# Changing a minibinder against a Salinispora phosphopantetheine binding protein

Our target was a phosphopantetheine binding protein from Salinispora.

Target sequence: MTPETVLELRELPRHERREALEVIVAEQFRTKLLMEEGEEFPAEISFFDLGCTSLIIADVKEQLEMLLGCPISATVMFNQPTLEQFVNYLADDILRLSAT

Starting minibinder: SSYAEKVVEAAEKDAENLDDEKVFEVVAHLQYAFLGIENLREEQKKKMQELWKKVEKKLEKNPELMKEVLERMRKFLGDEFEDFMKFMSGN

Here is the predicted structure of the unmutated complex.
């Protein structure tokens, strides 16, 4: 069964999906880092340099797996450790939001 | 130094005063460092094993915490879980 979040992303025009996904993903990290609502999340700074502990990374992975209904690779998060890189992975490899 | 080396250093720091909350932080660090194990020197790999033994001693005293930690480790590592445990046991 496809999660409601994924259904909502697919209802958007293709060129809007990646940005919408980025907002969703950034919010998970923002909440764990105790950032203020609406505070801009730096997309090109590594999660470690932003103050994400290894435990925060694990928590965000788990929550996104629930929200998106699919497994997420811990190895990819290790090797692509910025919001921009991670969102590209989710959009292109996991959800295939640009396919067609 | 590599990102994996920084994670081992963070684990070592968190293990200085190991309590039930810090166990989760140290385990998370060790798991993440393991994903980058190819970038670690032998002395750092031995440090990981040493820290894991501290974690094991803590968990032996608390079976419910041990169960929770192992469940989280399996969820995080997936297919790498058995390799991680083999590495940490020195085999």
């Amino acid at each position: 069964m496809t999660p409601e979040t994924v259904l909502e992303l697919r209802e958007l025009p293709r060129h809007e999906r990646r940005e919408a996904l980025e907002v969703i993903v950034a919010e998970q990290f923002r909440t764990k880092l105790l950032m203020e609502e609406g505070e801009e999340f730096p997309a090109e700074i590594s999660f470690f340099d932003l103050g994400c502990t290894s435990l925060i990374i694990a928590d965000v992975k788990e929550q996104l797996e629930m929200l998106l209904g699919c497994p997420i690779s811990a190895t990819v998060m290790f090797n692509q450790p910025t919001l921009e890189q991670f969102v590209n992975y989710l959009a292109d490899d996991i959800l295939r939001l640009s396919a067609t | 130094s590599s990102y994996a080396e920084k994670v081992v250093e963070a684990a070592e720091k968190d293990a200085e005063n190991l309590d039930d909350e810090k166990v989760f932080e140290v385990v998370a660090h060790l798991q993440y460092a393991f994903l980058g194990i190819e970038n670690l020197r032998e002395e750092q790999k031995k440090k990981m094993q040493e820290l894991w033994k501290k974690v094991e001693k803590k968990l032996e005293k608390n079976p419910e915490l041990m169960k929770e930690v192992l469940e989280r480790m399996r969820k995080f590592l997936g297919d790498e879980f058995e390799d991680f445990m083999k590495f940490m046991s020195g085999n």

Every structure here was predicted by computer, and every outcome was calculated from the modelled interface rather than measured.

## E25M

The first candidate carried E25M, on the binder's second helix, where Glu25 rested against the target's Leu55. It ranked worse than the baseline, meaning the best design so far, which was still the starting sequence. The binder could not be placed reliably on the target. Methionine might have seemed a natural partner for leucine, but there were no trustworthy contacts to show why it fell short.

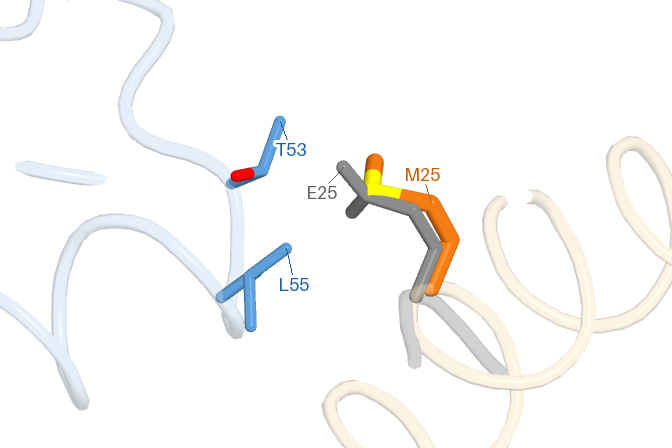
E25M near the target's Thr53 and Leu55, with the old side chain in gray, the new one in orange and target residues in blue. Throughout, dashed lines are the polar contacts of just the one model drawn; the description keeps to bonds found in a majority of the models.

## E25L and A28L

Next came E25L with A28L. The binder's Glu25 touched the target's Leu55, while Ala28, a turn further along helix 2, lay against the target's Ser54 and Leu55. Predicted affinity decreased sharply, and no dependable arrangement of the complex emerged. Leucine may have fitted poorly where alanine had been, though the loss of the glutamate could also have contributed.

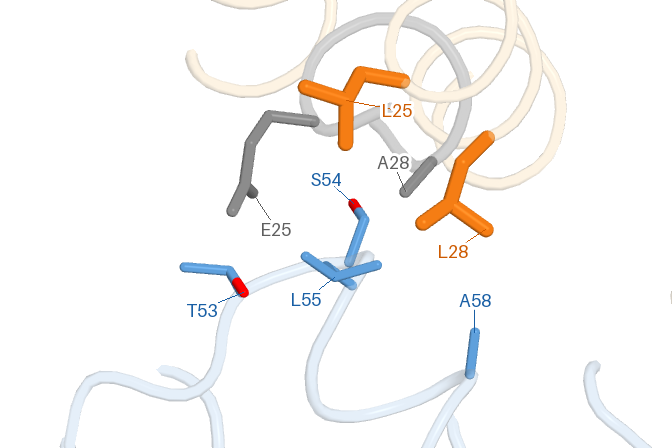
E25L and A28L beside the target's Thr53, Ser54, Leu55 and Ala58.

## E25P

E25P put proline in place of that same glutamate next to the target's Leu55. This candidate ranked worse, with its position on the target uncertain. Proline lacks the backbone hydrogen that helps hold a helix together, so strain was plausible, but methionine had also lost ground here without that handicap.

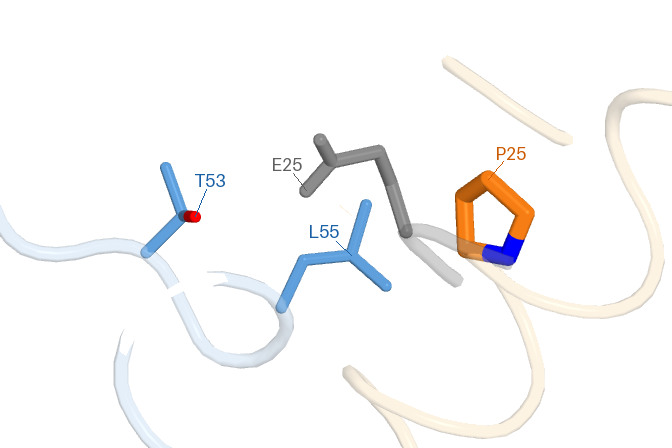
E25P with the target's Thr53 and Leu55.

## A28T and Y32E

A28T and Y32E arrived together on helix 2. Ala28 met the target's Ser54 and Leu55. Tyr32 leaned on the target's Ile57 and Phe78 and hydrogen bonded to the backbone of its Met77 and Phe78. The pair ranked far worse and gave no reliable model of binding. A negative charge beside those hydrophobic residues could have been costly, but its effect could not be separated from the threonine's.

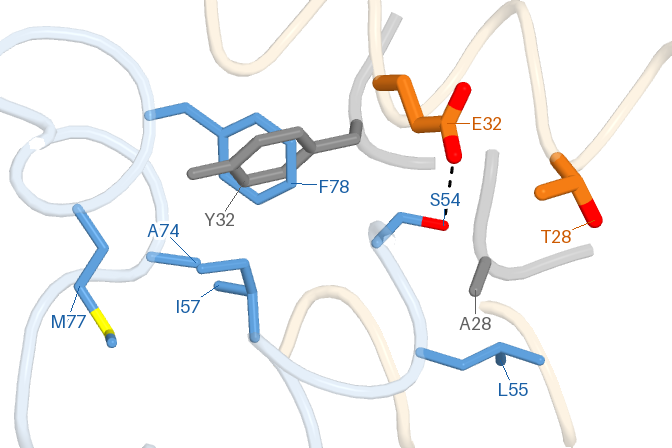
A28T and Y32E among the target's Ser54, Leu55, Ile57, Met77 and Phe78.

## R72P

Over on the binder's fourth helix, R72P replaced an arginine that formed a salt bridge with the target's Asp59. Predicted affinity decreased, and the docking was unresolved. Proline could not supply the charge pairing and might also have distorted the helix; either would have been a reasonable explanation.

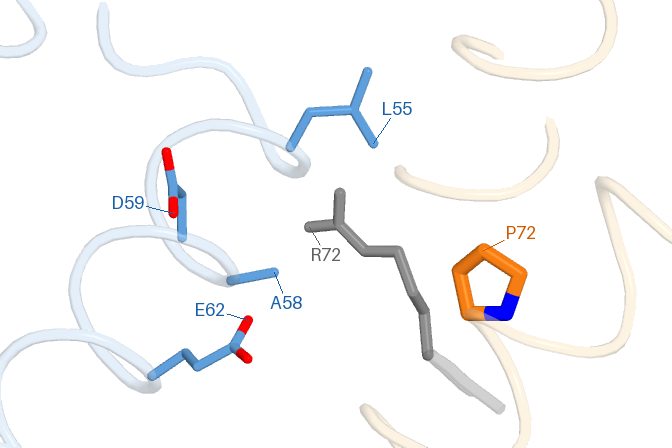
R72P opposite the target's Leu55, Ala58, Asp59 and Glu62.

## A28V and F76L

This candidate combined A28V, facing the target's Ser54 and Leu55, with F76L on helix 4, where Phe76 lay across the target's Ala58, Lys61 and Ala74. The result was a large decrease in predicted affinity. Without a credible complex, the cause stayed open: valine added a branch close to the backbone, while leucine gave up the broad face of an aromatic ring.

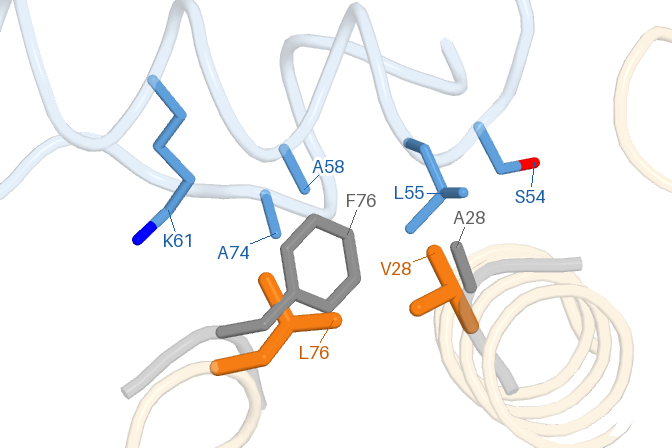
A28V and F76L with the target's Ser54, Leu55, Ala58, Lys61 and Ala74.

## A28H

A28H changed only the alanine that nestled against the target's Ser54 and Leu55. It ranked far worse, and the prediction did not settle on a binding orientation. This time the loss belonged to position 28 alone. A rigid, polar ring probably suited that close approach poorly.

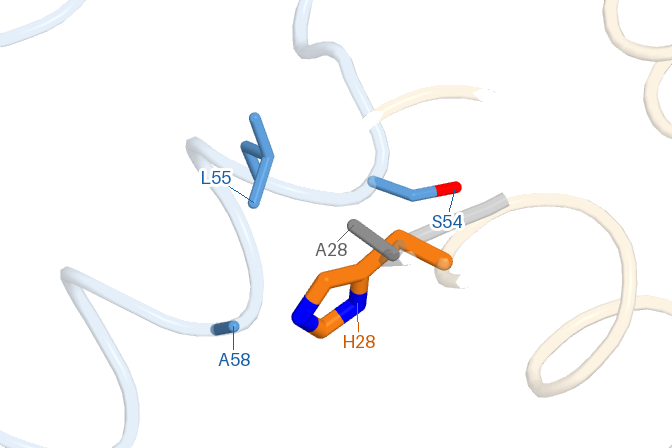
A28H next to the target's Ser54, Leu55 and Ala58.

## A4Y and Y32I

A4Y altered an alanine on helix 1 that only grazed the target's Phe78. With it came Y32I, removing the tyrosine that contacted the target's Ile57 and Phe78 and bonded to the backbone of its Met77 and Phe78. The candidate ranked worse, and its placement was too doubtful to read. Lost hydrogen bonds or extra bulk on helix 1 might have been responsible.

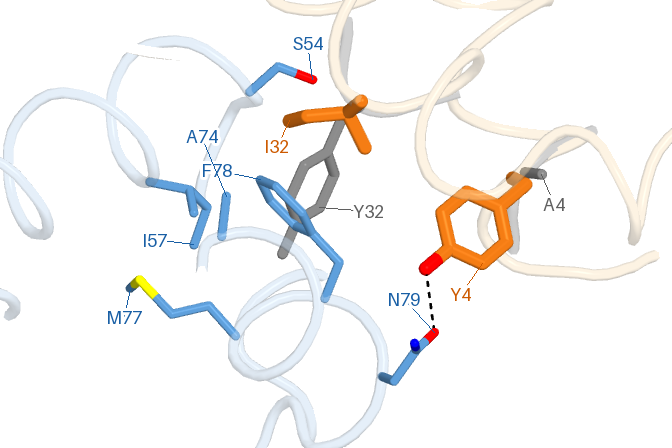
A4Y and Y32I near the target's Ile57, Met77, Phe78 and Asn79.

## F76M

With F76M, a flexible chain replaced the ring that covered the target's Ala58, Lys61 and Ala74. Predicted affinity went down, and no convincing bound structure was found. Since methionine is also hydrophobic, the result suggested that the shape or rigidity of phenylalanine mattered on this patch.

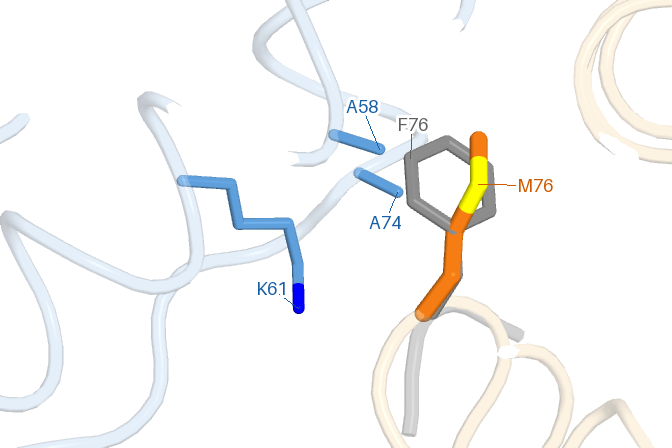
F76M against the target's Ala58, Lys61 and Ala74.

## E25I

E25I offered the target's Leu55 a branched hydrophobic neighbor in place of the binder's Glu25. It ranked worse, again without a trustworthy placement, so the starting sequence remained the baseline. One possibility was that glutamate suited a partly exposed position, touching leucine with its carbon stem while keeping its charge in water.

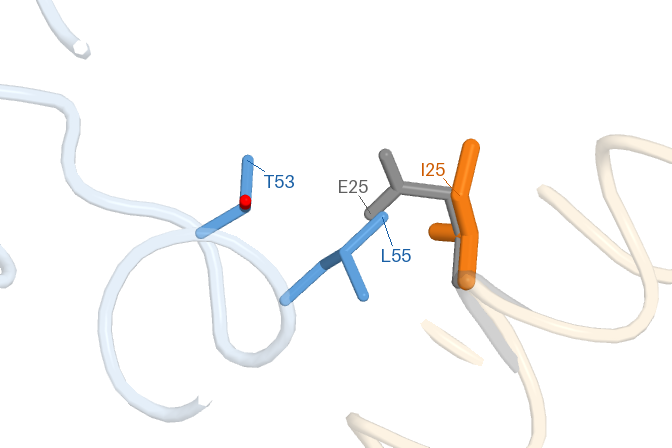
E25I alongside the target's Thr53 and Leu55.

## H29N and Y32V

H29N and Y32V both sat on helix 2. His29 touched and hydrogen bonded to the target's Ser54, and Tyr32 engaged the target's Ile57 and Phe78 along with the backbone of its Met77 and Phe78. This candidate ranked better and became the baseline.

Asn29 kept the hydrogen bond to the target's Ser54. Val32 gave up the tyrosine's backbone bonds and settled against the target's Ser54 and Phe78, and the binder's Phe76 now reached that phenylalanine too. Smaller side chains may have let the helices seat more comfortably, but neither change could be credited alone.

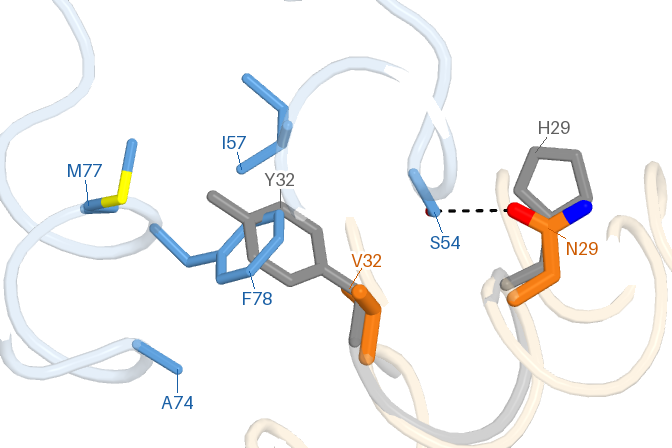
H29N and Y32V with the target's Ser54, Ile57, Ala74, Met77 and Phe78.

## K75G

K75G removed the side chain of Lys75 on helix 4, which had made a salt bridge with the target's Glu62. Predicted affinity increased, and the change was carried forward with Asn29 and Val32.

The backbone of Gly75 hydrogen bonded to the target's Lys61, and the binder's Arg72 picked up the target's Glu62 while keeping its bridge to Asp59. Glycine usually costs a helix some stability. Here that cost was probably outweighed because the acid found another partner and the backbone gained one.

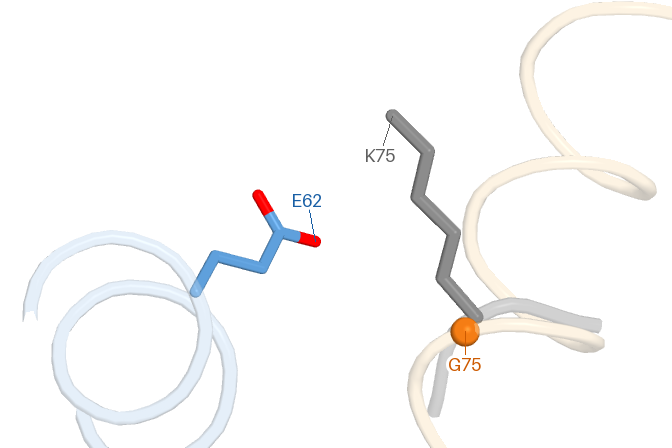
K75G and the target's Glu62.

## R72V

R72V then exchanged that arginine, paired with the target's Asp59 and Glu62, for a short hydrophobic residue. The candidate ranked far worse. Val72 made no consistent contact with the target. Elsewhere, the binder's Phe24 lost its contact with the target's Leu55, and its Phe76 came away from the target's Phe78. The arginine's charge pairing appeared to help hold neighboring parts of the interface in place.

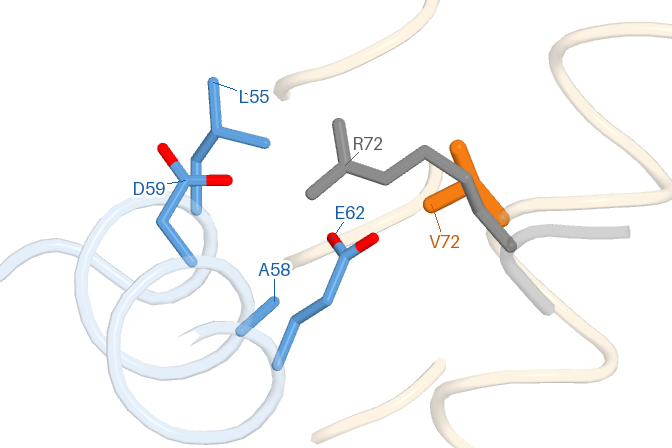
R72V facing the target's Leu55, Ala58, Asp59 and Glu62.

## E25W

Back on helix 2, E25W placed tryptophan where Glu25 met the target's Leu55. Predicted affinity fell steeply, and the binder's location became uncertain. The bulky ring may have been hard to accommodate. As with methionine and isoleucine, more hydrophobic surface here brought no benefit.

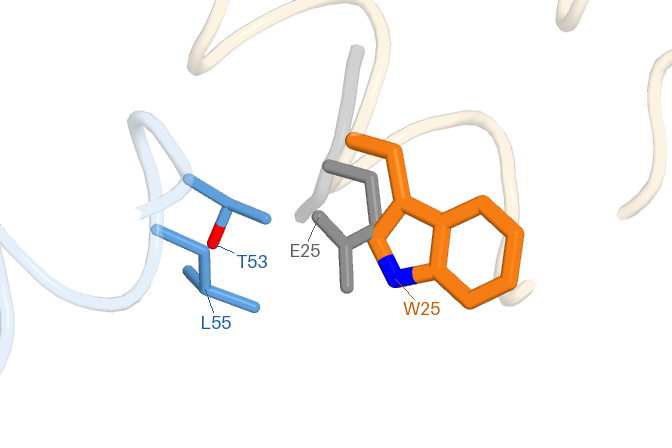
E25W beside the target's Thr53 and Leu55.

## G75Q

G75Q restored a side chain where Gly75 had bonded through its backbone to the target's Lys61. It ranked worse, so glycine stayed. Gln75 preserved the backbone bond, but the binder's Tyr3 and Phe76 lost touch with the target's Phe78. Glycine had now outranked lysine and glutamine, suggesting that a long side chain here shifted the way the binder sat.

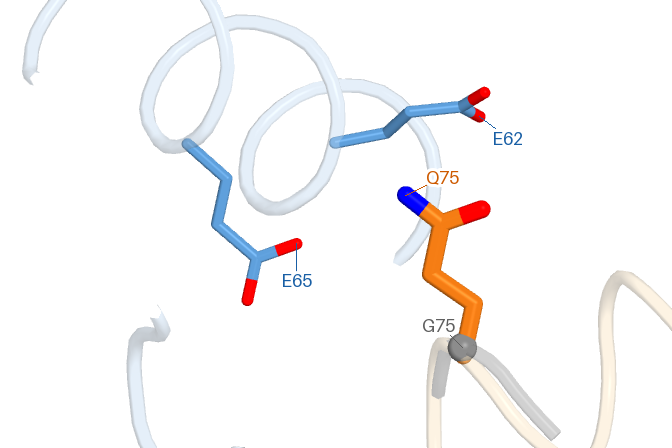
G75Q near the target's Glu62 and Glu65.

## E25L and A28I

E25L returned, this time with A28I. In the baseline, Glu25 contacted the target's Leu55, and Ala28 contacted its Ser54 and Leu55. The ranking was essentially unchanged, and the baseline was kept.

Leu25 only brushed the target's Leu55, while Ile28 fitted against its Ser54 and Ala58. The binder's Leu35 gained the target's Thr75, but Phe24 left the target's Leu55, and Arg72 lost its salt bridges to the target's Asp59 and Glu62. New packing may have offset those losses. So position 28 could accept a larger residue in this setting, perhaps because the binder's nearby positions 29 and 32 had become smaller.

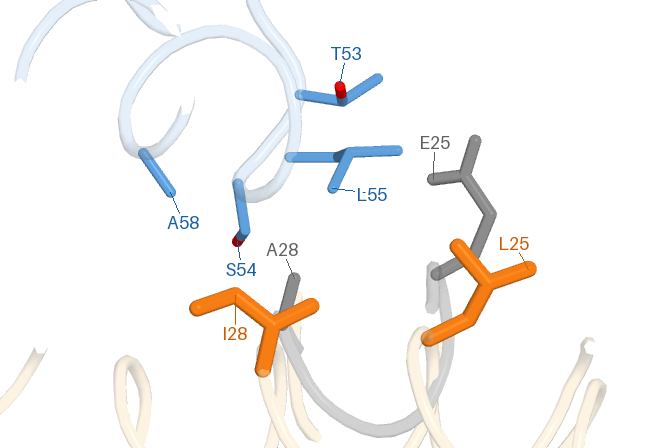
E25L and A28I with the target's Thr53, Ser54, Leu55 and Ala58.

## R72P alongside Gly75

R72P came up again, now on a baseline whose Arg72 paired with the target's Glu62 as well as Asp59. It ranked far worse. Pro72 had no lasting contact with the target, the binder's Phe24 parted from the target's Leu55, and Gly75 lost its backbone bond to the target's Lys61. Valine had also fared very poorly, so the missing arginine was the likely common cause, with helix distortion a possible extra burden.

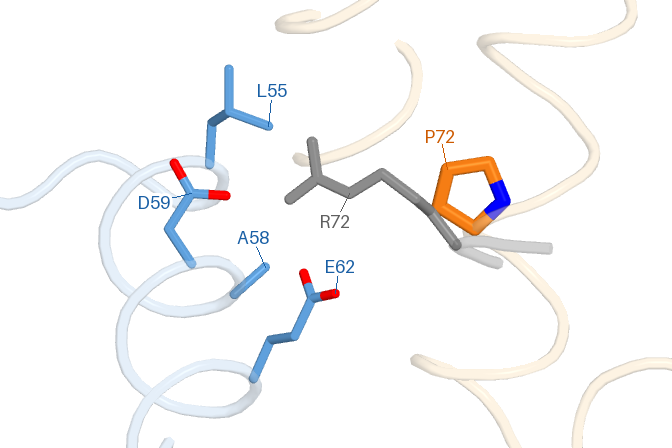
R72P shown with the target's Leu55, Ala58, Asp59 and Glu62.

## Y3Q

On helix 1, Y3Q replaced a tyrosine that lay against the target's Phe48 and Phe78. Predicted affinity increased greatly, and this candidate became the baseline.

Gln3 contacted the same target rings. The binder's Leu35 added the target's Thr75, while Phe76 gave up the target's Phe78. A slimmer, more flexible side chain may have allowed a better overall fit, although these modest contact differences did not explain the size of the gain.

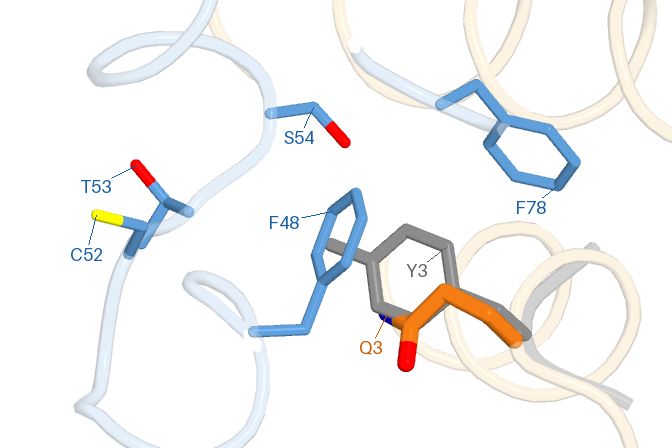
Y3Q among the target's Phe48, Cys52, Thr53, Ser54 and Phe78.

## Y3Q, H29N, Y32V and K75G together

The best design overall carried Y3Q, H29N, Y32V and K75G. It ranked far better than the starting minibinder, and its interface was predicted with confidence.

Final sequence: SSQAEKVVEAAEKDAENLDDEKVFEVVANLQVAFLGIENLREEQKKKMQELWKKVEKKLEKNPELMKEVLERMRGFLGDEFEDFMKFMSGN

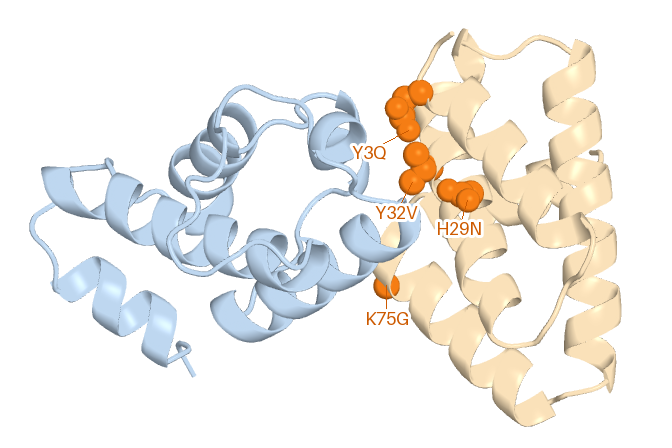
The whole final complex, with the target in pale blue, the binder in pale orange and the side chains that differ from the start as orange spheres.

## What the predictions favored for this target

On the binder's helix 4, the predictions favored arginine at 72 to pair with the target's Asp59 and Glu62, and glycine at 75, with its backbone bonded to the target's Lys61. At 76 they preferred an aromatic ring to methionine over the target's Ala58, Lys61 and Ala74.

On helix 2, they favored keeping Glu25 and Ala28 against the target's Leu55. Compact residues did well as a pair at 29 and 32: asparagine to hydrogen bond with the target's Ser54, and valine to meet its Ser54 and Phe78. The binder's Phe24 and Leu35 supplied further hydrophobic contact but were never varied. On helix 1, glutamine at 3 was much preferred to tyrosine, even against the target's aromatic Phe48 and Phe78.

The changes to avoid, by these predictions, were removing the binder's Arg72, putting proline at 25 or 72, making a lone hydrophobic substitution at 25, and placing lysine or glutamine at 75. Enlarging position 28 was risky, and broke even only as isoleucine with Leu25 on a later baseline. Every gain in predicted affinity came with smaller side chains that left the polar contacts to the target's Ser54, Asp59 and Glu62 satisfied.